# Fitting a nanobody to an Fe2OG dioxygenase domain

A site made mostly of loops, with hydrophobic side chains scattered among polar and charged ones, poses a chemical problem: a binder must cover the nonpolar patches while replacing the hydrogen bonds to water that it displaces. Here that site belonged to an Fe2OG dioxygenase domain-containing protein from Nostocales, and the binder was a 120-residue nanobody. All structures and binding outcomes below were computed by a model, and none was measured.

Target sequence: MSLMTTNGYICSDLQSLHDWCNNQSLTQQMLSSNYVSSRTHKWFGYEVILKPNPIIKKGHWDEKVNRLGNLILPGWDCALLCHYYPGGYMTQHRDHSVFEPQLVLVNIGCATLCIDNQEHHLEDGQVISFNSAIPHELLPVKSHRWSLTFRKIKPQYLRF

Starting nanobody: EVQLVESGGGLVQAGGSLRLSCAASGFGNSIYYMTWYRQAPGKEREWVAAISLSLTAVYADSVKGRFTISRDNSKNTVYLQMNSLKPEDTAVYYCNVVEKLSYDDDEQYWGQGTQVTVSS

In silico complex, binder last:
């Protein structure tokens, strides 16, 4: 039984997707005075601010993101573009319960995603799905890597 | 109150070895990743190796097979054993630690750096 499903690959538009990623203005996640950020990010559709409690607000709108989301996760609410610099990682976690747990992710570049301690090597342009309520971790990337993650927000958080 | 103290740098001939240490103190939470970076004159800082709290190590391709990262959790100290050193390994080596605060809220800290010079 597989913890991760490959739903497809971005083939003919892959270079265009790389170019698009490189042109995005992302919010840096700086933790010290030196270059240290493990990643930078940008929200599309809704933006979710998780701390101290979930707040849902308007994120950016982009036609490429909208078309892709409607194709790979119809009914998507938010998409998060993350840029990982070499050595960047994400420690083991479960996604917040504000989200429906099944997500769809487009991987741009190469990375290793661990889900329930099983390593999954992600290829450039690979489109995957997994249950984000299961503990998962992104190992330090060896080169620049982006992820564009599409999620649905549980209906009780979208009231008002 | 947080301190990172690197040591073990120096001058060495090509083919030689050095062992770097970085002792971390003053942290209130678990240190999830301990990482070595380096910066050569006129170049951007680059990642060398990282080791997790569970002792899983990851290396940049340029050092794999020559460098070994290790960690002593009882002392909050990370080590970098550098073998088969080359002139292109000449750089200031920086210790970096990540303190996991809660959820997705991480804090990074940097040491002052230790110079490694490899002569041909």
């Amino acid at each position: 039984m597989s913890l991760m499903t490959t739903n497809g690959y971005i083939c003919s538009d892959l270079q265009s997707l790389h170019d698009w990623c490189n042109n995005q203005s992302l919010t840096q996640q700086m933790l010290s005075s030196n270059y240290v950020s493990s990643r930078t990010h940008k929200w599309f559709g809704y933006e979710v601010i998780l701390k101290p409690n979930p707040i849902i607000k308007k994120g950016h709108w982009d036609e490429k993101v909208n078309r892709l989301g409607n194709l790979i996760l119809p009914g998507w609410d938010c998409a998060l573009l993350c840029h990982y610099y070499p050595g960047g990682y994400m420690t083991q976690h479960r996604d917040h319960s504000v989200f429906e747990p099944q997500l769809v992710l487009v991987n741009i570049g190469c990375a290793t995603l661990c889900i329930d301690n099983q390593e999954h090597h992600l290829e450039d342009g690979q489109v995957i799905s997994f249950n984000s309520a299961i503990p998962h971790e992104l190992l330090p990337v060896k080169s620049h890597r982006w992820s564009l993650t599409f999620r649905k927000i549980k209906p009780q958080y979208l009231r008002f | 109150e947080v301190q990172l103290v690197e040591s073990g740098g120096g001058l060495v001939q090509a083919g030689g070895s050095l062992r770097l240490s970085c002792a971390a103190s003053g942290f209130g939470n678990s240190i999830y990743y301990m990482t070595w970076y380096r910066q050569a004159p006129g170049k951007e800082r680059e990642w060398v190796a990282a080791i997790s709290l569970s002792l899983t190590a990851v290396y940049a391709d340029s050092v794999k097979g020559r460098f070994t990262i290790s960690r002593d959790n009882s002392k909050n100290t990370v080590y970098l054993q550098m073998n088969s050193l080359k002139p292109e390994d000449t750089a200031v080596y920086y210790c970096n630690v990540v303190e996991k605060l809660s959820y997705d809220d991480d804090e990074q800290y940097w040491g002052q750096g230790t110079q490694v010079t490899v002569s041909s």

Numbering is sequential along each chain, without an antibody scheme. Each design was made from, and compared with, the reference: the best sequence up to that point. Mutations always refer to the nanobody.

## 1. Y32W

Y32W, in CDR1, was predicted to bind better and became the reference. Tyrosine had rested against target Thr91. Tryptophan kept that contact, reached target Gln92 and Glu137, and hydrogen-bonded to the latter. Its larger ring and NH donor probably suited this polar patch. Binder Tyr33 also gained packing against target Glu137, and binder Tyr103 against target His93.

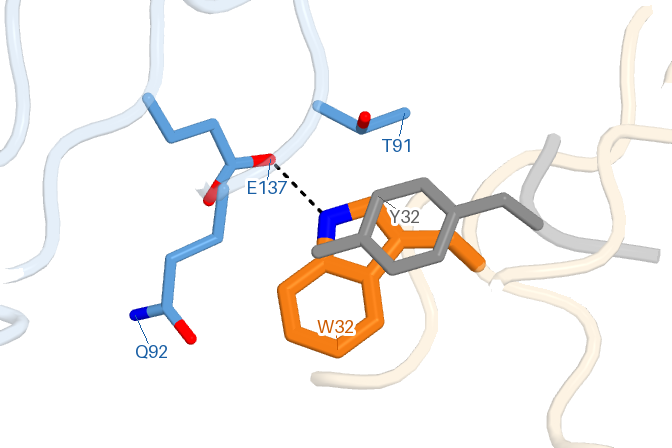
Y32W, with the old side chain in gray, the new one in orange, and target Thr91, Gln92 and Glu137 in blue. The close-ups each come from a single predicted structure, whose polar contacts are dashed; a bond that most other predictions lack is treated as absent in the text.

## 2. Y33F and V98L

Combining Y33F in CDR1 with V98L in CDR3 gave a large predicted loss, and the model could not place the nanobody reliably. Binder Tyr33 had contacted target Tyr89, Thr91, Glu137 and Pro140, hydrogen-bonding to Glu137, while binder Val98 lay against target Tyr89. Removing the hydroxyl may have been costly, but so may leucine's different shape.

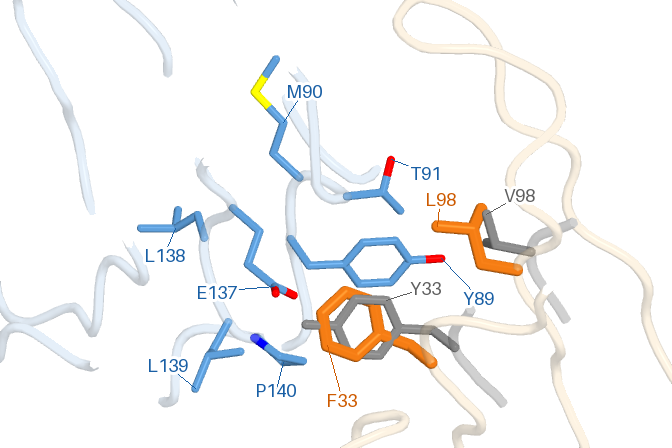
Y33F and V98L, with target residues including Tyr89, Thr91, Glu137 and Pro140.

## 3. Y33N

With Y33N alone, the nanobody was far less likely to bind, by the model, and no dependable complex emerged. Asparagine can form hydrogen bonds, but it was probably too short to reach target Glu137 and too small to replace the ring against target Tyr89 and Pro140.

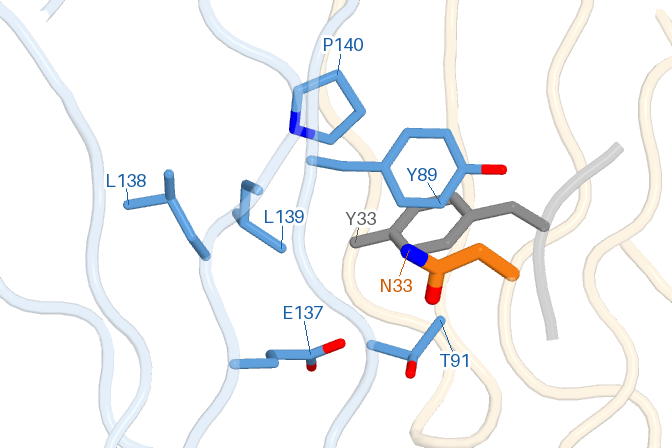
Y33N, with target residues including Tyr89, Glu137 and Pro140.

## 4. S54R and D106V

S54R in CDR2 and D106V in CDR3 brought a predicted gain, and both were kept. Binder Ser54 had lacked a consistent partner, whereas arginine met target Asn117. Binder Val106 gave up aspartate's hydrogen bond to target Thr91, but retained packing on target Asn34 and Thr91 and added Tyr35. Binder Thr56 also engaged target Glu119 and Leu139. Added packing may explain the gain, though neither mutation was tested alone.

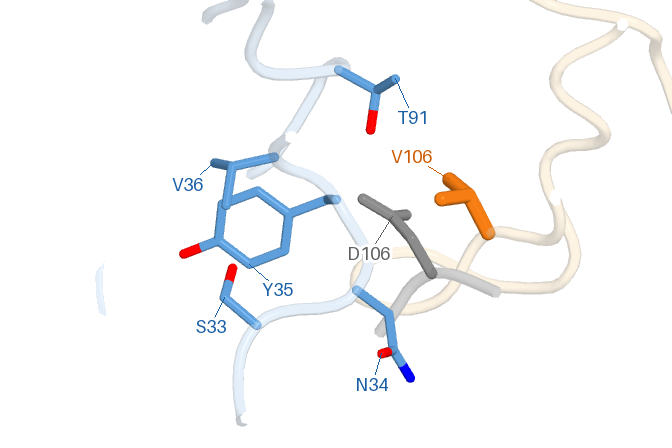
D106V, with target residues including Asn34, Tyr35 and Thr91.

## 5. T56N and Y103T

The design carrying T56N in CDR2 and Y103T in CDR3 was predicted to bind much worse, and its placement was uncertain. Binder Thr56 had hydrogen-bonded to target Glu119 and touched Leu139, while binder Tyr103 lay against target His93 and Arg94. Both mutations removed nonpolar surface, and either could have been responsible.

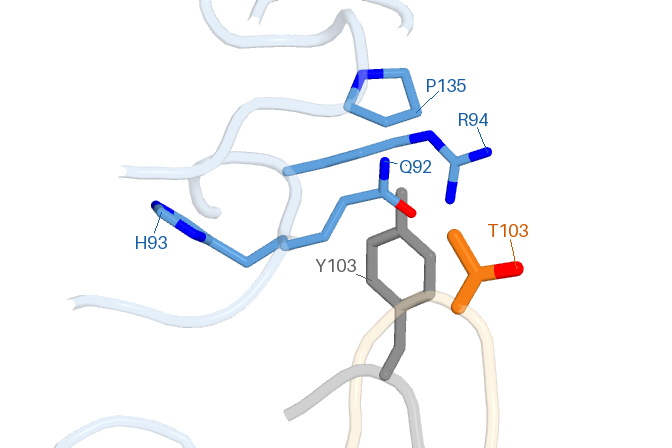
Y103T, with target Gln92, His93, Arg94 and Pro135.

## 6. V58R and D104T

V58R in CDR2 with D104T in CDR3 produced a large predicted loss, leaving no trustworthy binding geometry. Binder Val58 had touched target Lys142, and binder Asp104 target Tyr35. Arginine beside lysine may have introduced charge repulsion, although its effect could not be separated from that of D104T.

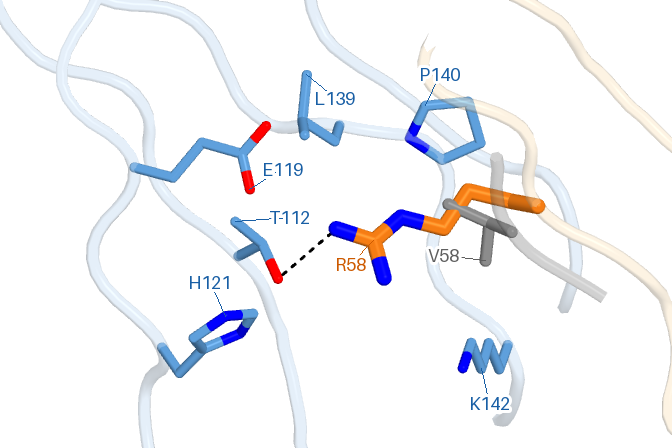
V58R, with target residues including Leu139, Pro140 and Lys142.

## 7. K100Q and V106H

The CDR3 mutations K100Q and V106H made binding far less likely, by the model. Binder Gln100 stayed against target Thr91 but lacked lysine's hydrogen bonds to that residue and the target Gln92 backbone. Binder His106 only grazed target Thr91, losing valine's packing on Asn34 and Tyr35. The nanobody shifted, and its Trp32 parted from target Glu137, suggesting that the disruption spread beyond CDR3.

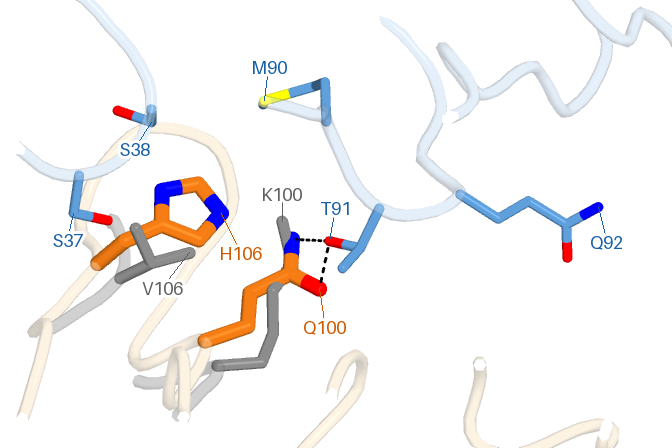
K100Q and V106H, with the old binder laid onto the new pose and target residues including Ser37, Thr91 and Gln92.

## 8. R54G and V106D

R54G, together with the reversion V106D, was predicted to bind much worse. Neither new residue held a steady contact, so their packing against target Asn117, Asn34, Tyr35 and Thr91 disappeared. Binder Trp32 again lost target Glu137. This supported the pair adopted in design 4 without showing which member mattered more.

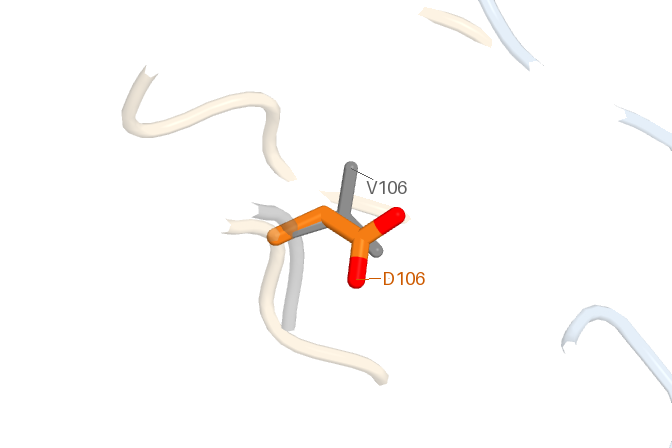
V106D, with the old binder laid onto the new pose and no target residue near enough to draw.

## 9. Y59N

Y59N, in CDR2, gave a predicted gain and entered the reference. Old and new side chains alike only brushed target Lys142. Binder Asp61 lost its salt bridge to that lysine, and binder Gln108 its hydrogen bond to target Ser37. The contacts did not explain the improvement.

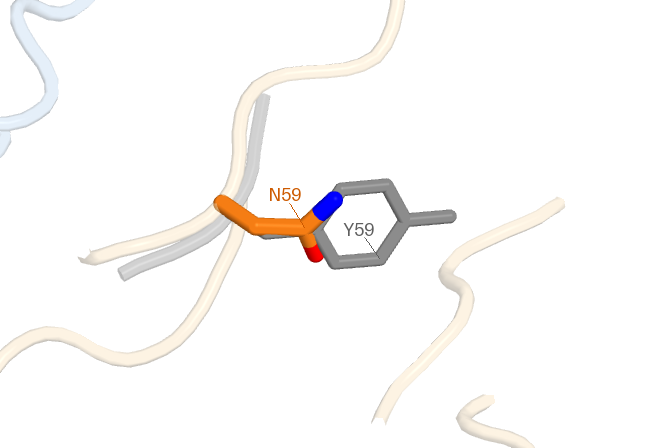
Y59N, with no target residue near enough to draw.

## 10. V58F and V98I

With V58F and V98I, the model rated binding far less likely. Binder Phe58 lay against target Leu139 and Pro140 instead of Lys142, while binder Ile98 kept the contact with target Tyr89. Binder Tyr33 lost its hydrogen bond to target Glu137, and binder Thr56 its hydrogen bond to target Glu119 and packing on Leu139. Extra bulk at either position may have displaced these neighbors.

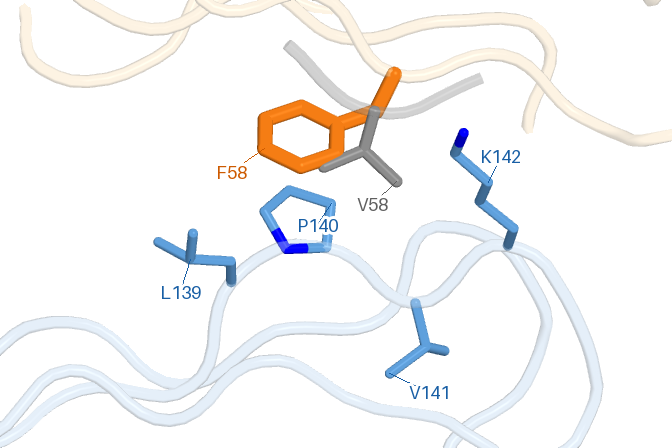
V58F, with target Leu139, Pro140, Val141 and Lys142.

## 11. T56L and D105W

T56L in CDR2 and D105W in CDR3 were predicted to bind worse as a pair. Leucine preserved packing against target Glu119 and Leu139 but could not supply threonine's hydrogen bond to the glutamate. Tryptophan reached target Asn34, where aspartate had lacked a stable partner. The lost bond or charge may have outweighed this contact and the hydrogen bonds gained elsewhere.

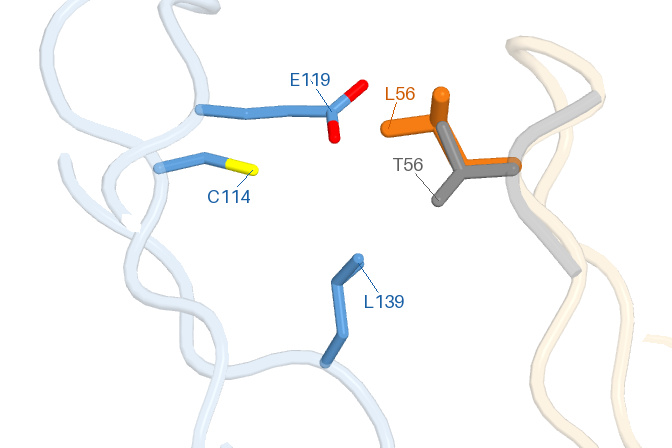
T56L, with target Cys114, Glu119 and Leu139.

## 12. W32E and D105Y

Pairing W32E with D105Y led to a predicted loss. Binder Glu32 retained target Thr91 but lost tryptophan's contacts with Gln92 and Glu137, plausibly because it was smaller and repelled by the target carboxylate. Binder Tyr105 found a new contact on target Ser33, while binder Thr56 and Gln108 lost hydrogen bonds.

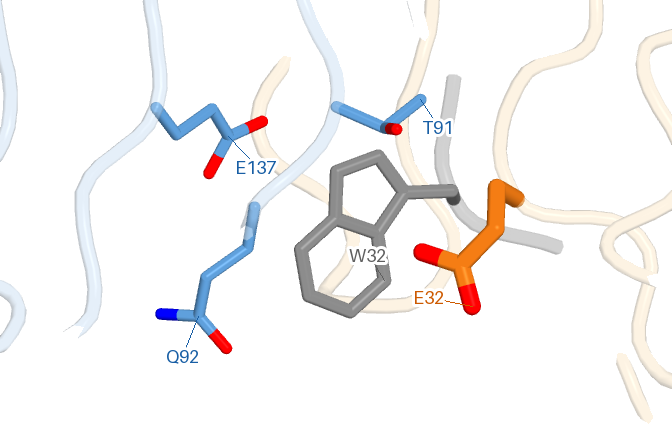
W32E, with target Thr91, Gln92 and Glu137.

## 13. W32R and V106E

W32R with V106E was predicted to bind far worse. Binder Arg32 formed a salt bridge with target Glu137, but of tryptophan's packing it kept only that on Thr91. Binder Glu106 lost valine's hold on target Asn34 and Thr91. The nanobody moved, and its Asp105 paired with target Lys51. The new salt bridges apparently did not make up for the lost packing and hydrogen bonds.

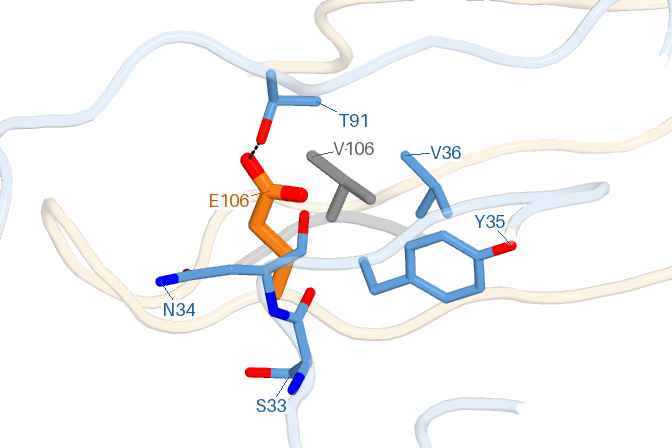
V106E, with target residues including Asn34, Tyr35 and Thr91.

## 14. K100S and Q108E

K100S and Q108E, both in CDR3, made the nanobody more likely to bind, by the model, and were carried forward. In the reference, binder Lys100 had only skimmed target Gln92. Serine instead sat against target Met90 and Thr91, with backbone hydrogen bonding to the latter. Binder Glu108 exchanged glutamine's hydrogen bond to target Tyr89 for packing on target Val36 and bonds to the side chain and backbone of Ser37.

The nanobody repositioned. Its Val98 and Tyr103 gained backbone hydrogen bonds to target Tyr89 and Arg39, respectively, while its Trp32 left target Gln92 and Glu137. The smaller serine may have let CDR3 approach more closely, but the gain could only be assigned to the pair.

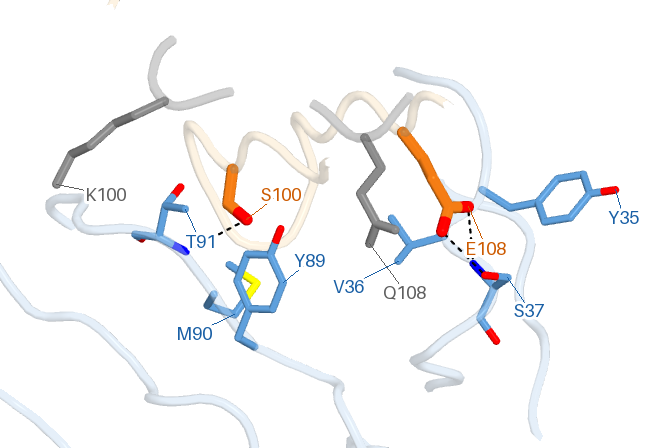
K100S and Q108E, with the old binder laid onto the new pose and target residues including Val36, Ser37, Met90 and Thr91.

## 15. N29G and Y103D

N29G in CDR1 and Y103D in CDR3 resulted in a predicted loss. Binder position 29 made no lasting contact before or after. Binder Tyr103, however, had nestled against target Trp43, Leu50, Leu80 and Phe99, whereas aspartate touched target His93 in a shifted complex. A small charged residue probably suited that hydrophobic cluster poorly, though glycine could also have loosened CDR1.

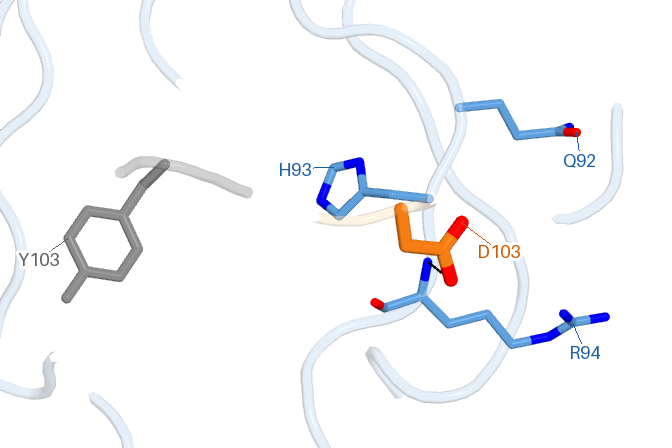
Y103D, with the old binder laid onto the new pose and target Gln92, His93 and Arg94.

## 16. Y33L and S100D

Y33L plus S100D left the nanobody far less likely to bind, by the model, which found no convincing arrangement. Leucine lacked the ring and hydroxyl that binder Tyr33 had presented to target Tyr89, Pro140 and Glu137. Aspartate put a charge where serine had fitted against target Met90 and Thr91. Either change could have upset the interface.

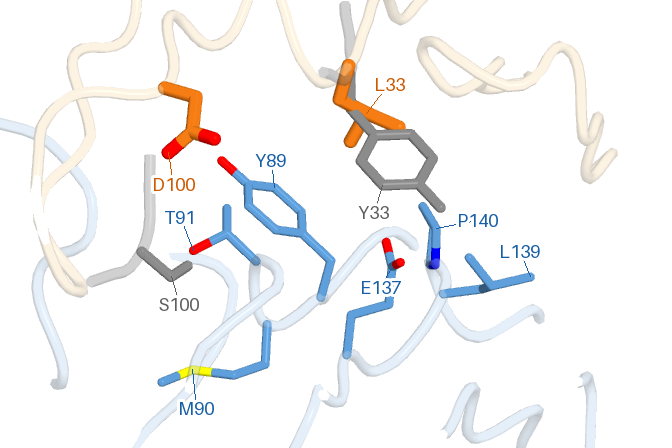
Y33L and S100D, with target residues including Tyr89, Met90, Thr91 and Glu137.

## 17. N59D and D104H

The design with N59D and D104H was predicted to bind worse. Binder Asp59 gained a backbone hydrogen bond to target Lys142. Binder His104 touched target Trp43 and Leu50 but lost aspartate's bond to the Leu50 backbone. Binder Tyr103 lost those same packing partners and its bond to target Arg39, suggesting that histidine competed with it for space.

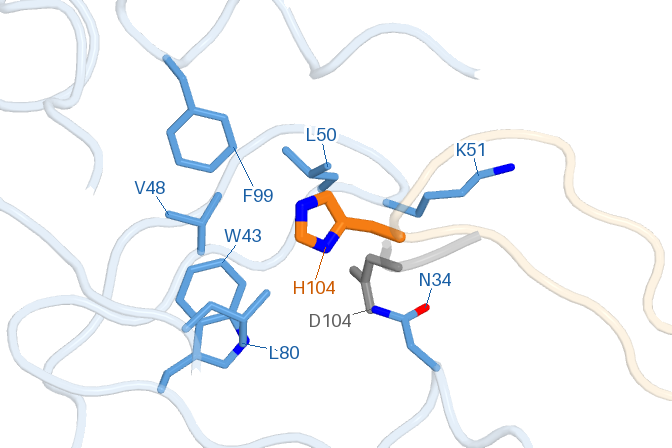
D104H, with target residues including Trp43, Leu50, Leu80 and Phe99.

## The best design

Design 14 was the best overall and was predicted to bind far better than the start, with a confidently modelled interface. It carried Y32W, S54R, Y59N, K100S, D106V and Q108E.

Final sequence: EVQLVESGGGLVQAGGSLRLSCAASGFGNSIWYMTWYRQAPGKEREWVAAISLRLTAVNADSVKGRFTISRDNSKNTVYLQMNSLKPEDTAVYYCNVVESLSYDDVEEYWGQGTQVTVSS

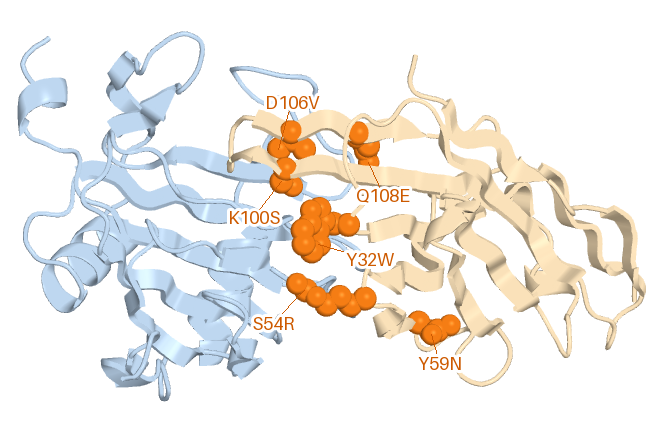
The whole final complex, with the target in pale blue, the binder in pale orange, and side chains that differ from the start as orange spheres.

## What this target wants from a binder

The predictions favored tyrosine at binder position 33, packing against target Tyr89 and Pro140 and hydrogen-bonding to Glu137. Every design that replaced it lost a reliable pose. Single mutations also supported binder Trp32 and Asn59, although the former ended up touching only target Thr91 and the latter's benefit remained unexplained.

Evidence elsewhere came from paired mutations and was less certain. In CDR3, the predictions favored compact valines at 98 and 106 beside target Val36, a small neutral serine at 100 against target Thr91, an aromatic ring at 103 on the cluster around target Trp43, and glutamate at 108 accepting hydrogen bonds from target Ser37. Binder Asp104 bonded to the target Leu50 backbone, while binder Asp61 and Asp105 paired with target Lys142 and Lys51, respectively.

The predictions disfavored designs that enlarged binder Val58 or Val98, replaced Thr56, shrank Tyr103, or put charges at 32 or 106. Extra contacts, even salt bridges, did not guarantee a predicted gain when established packing and hydrogen bonds were lost with them.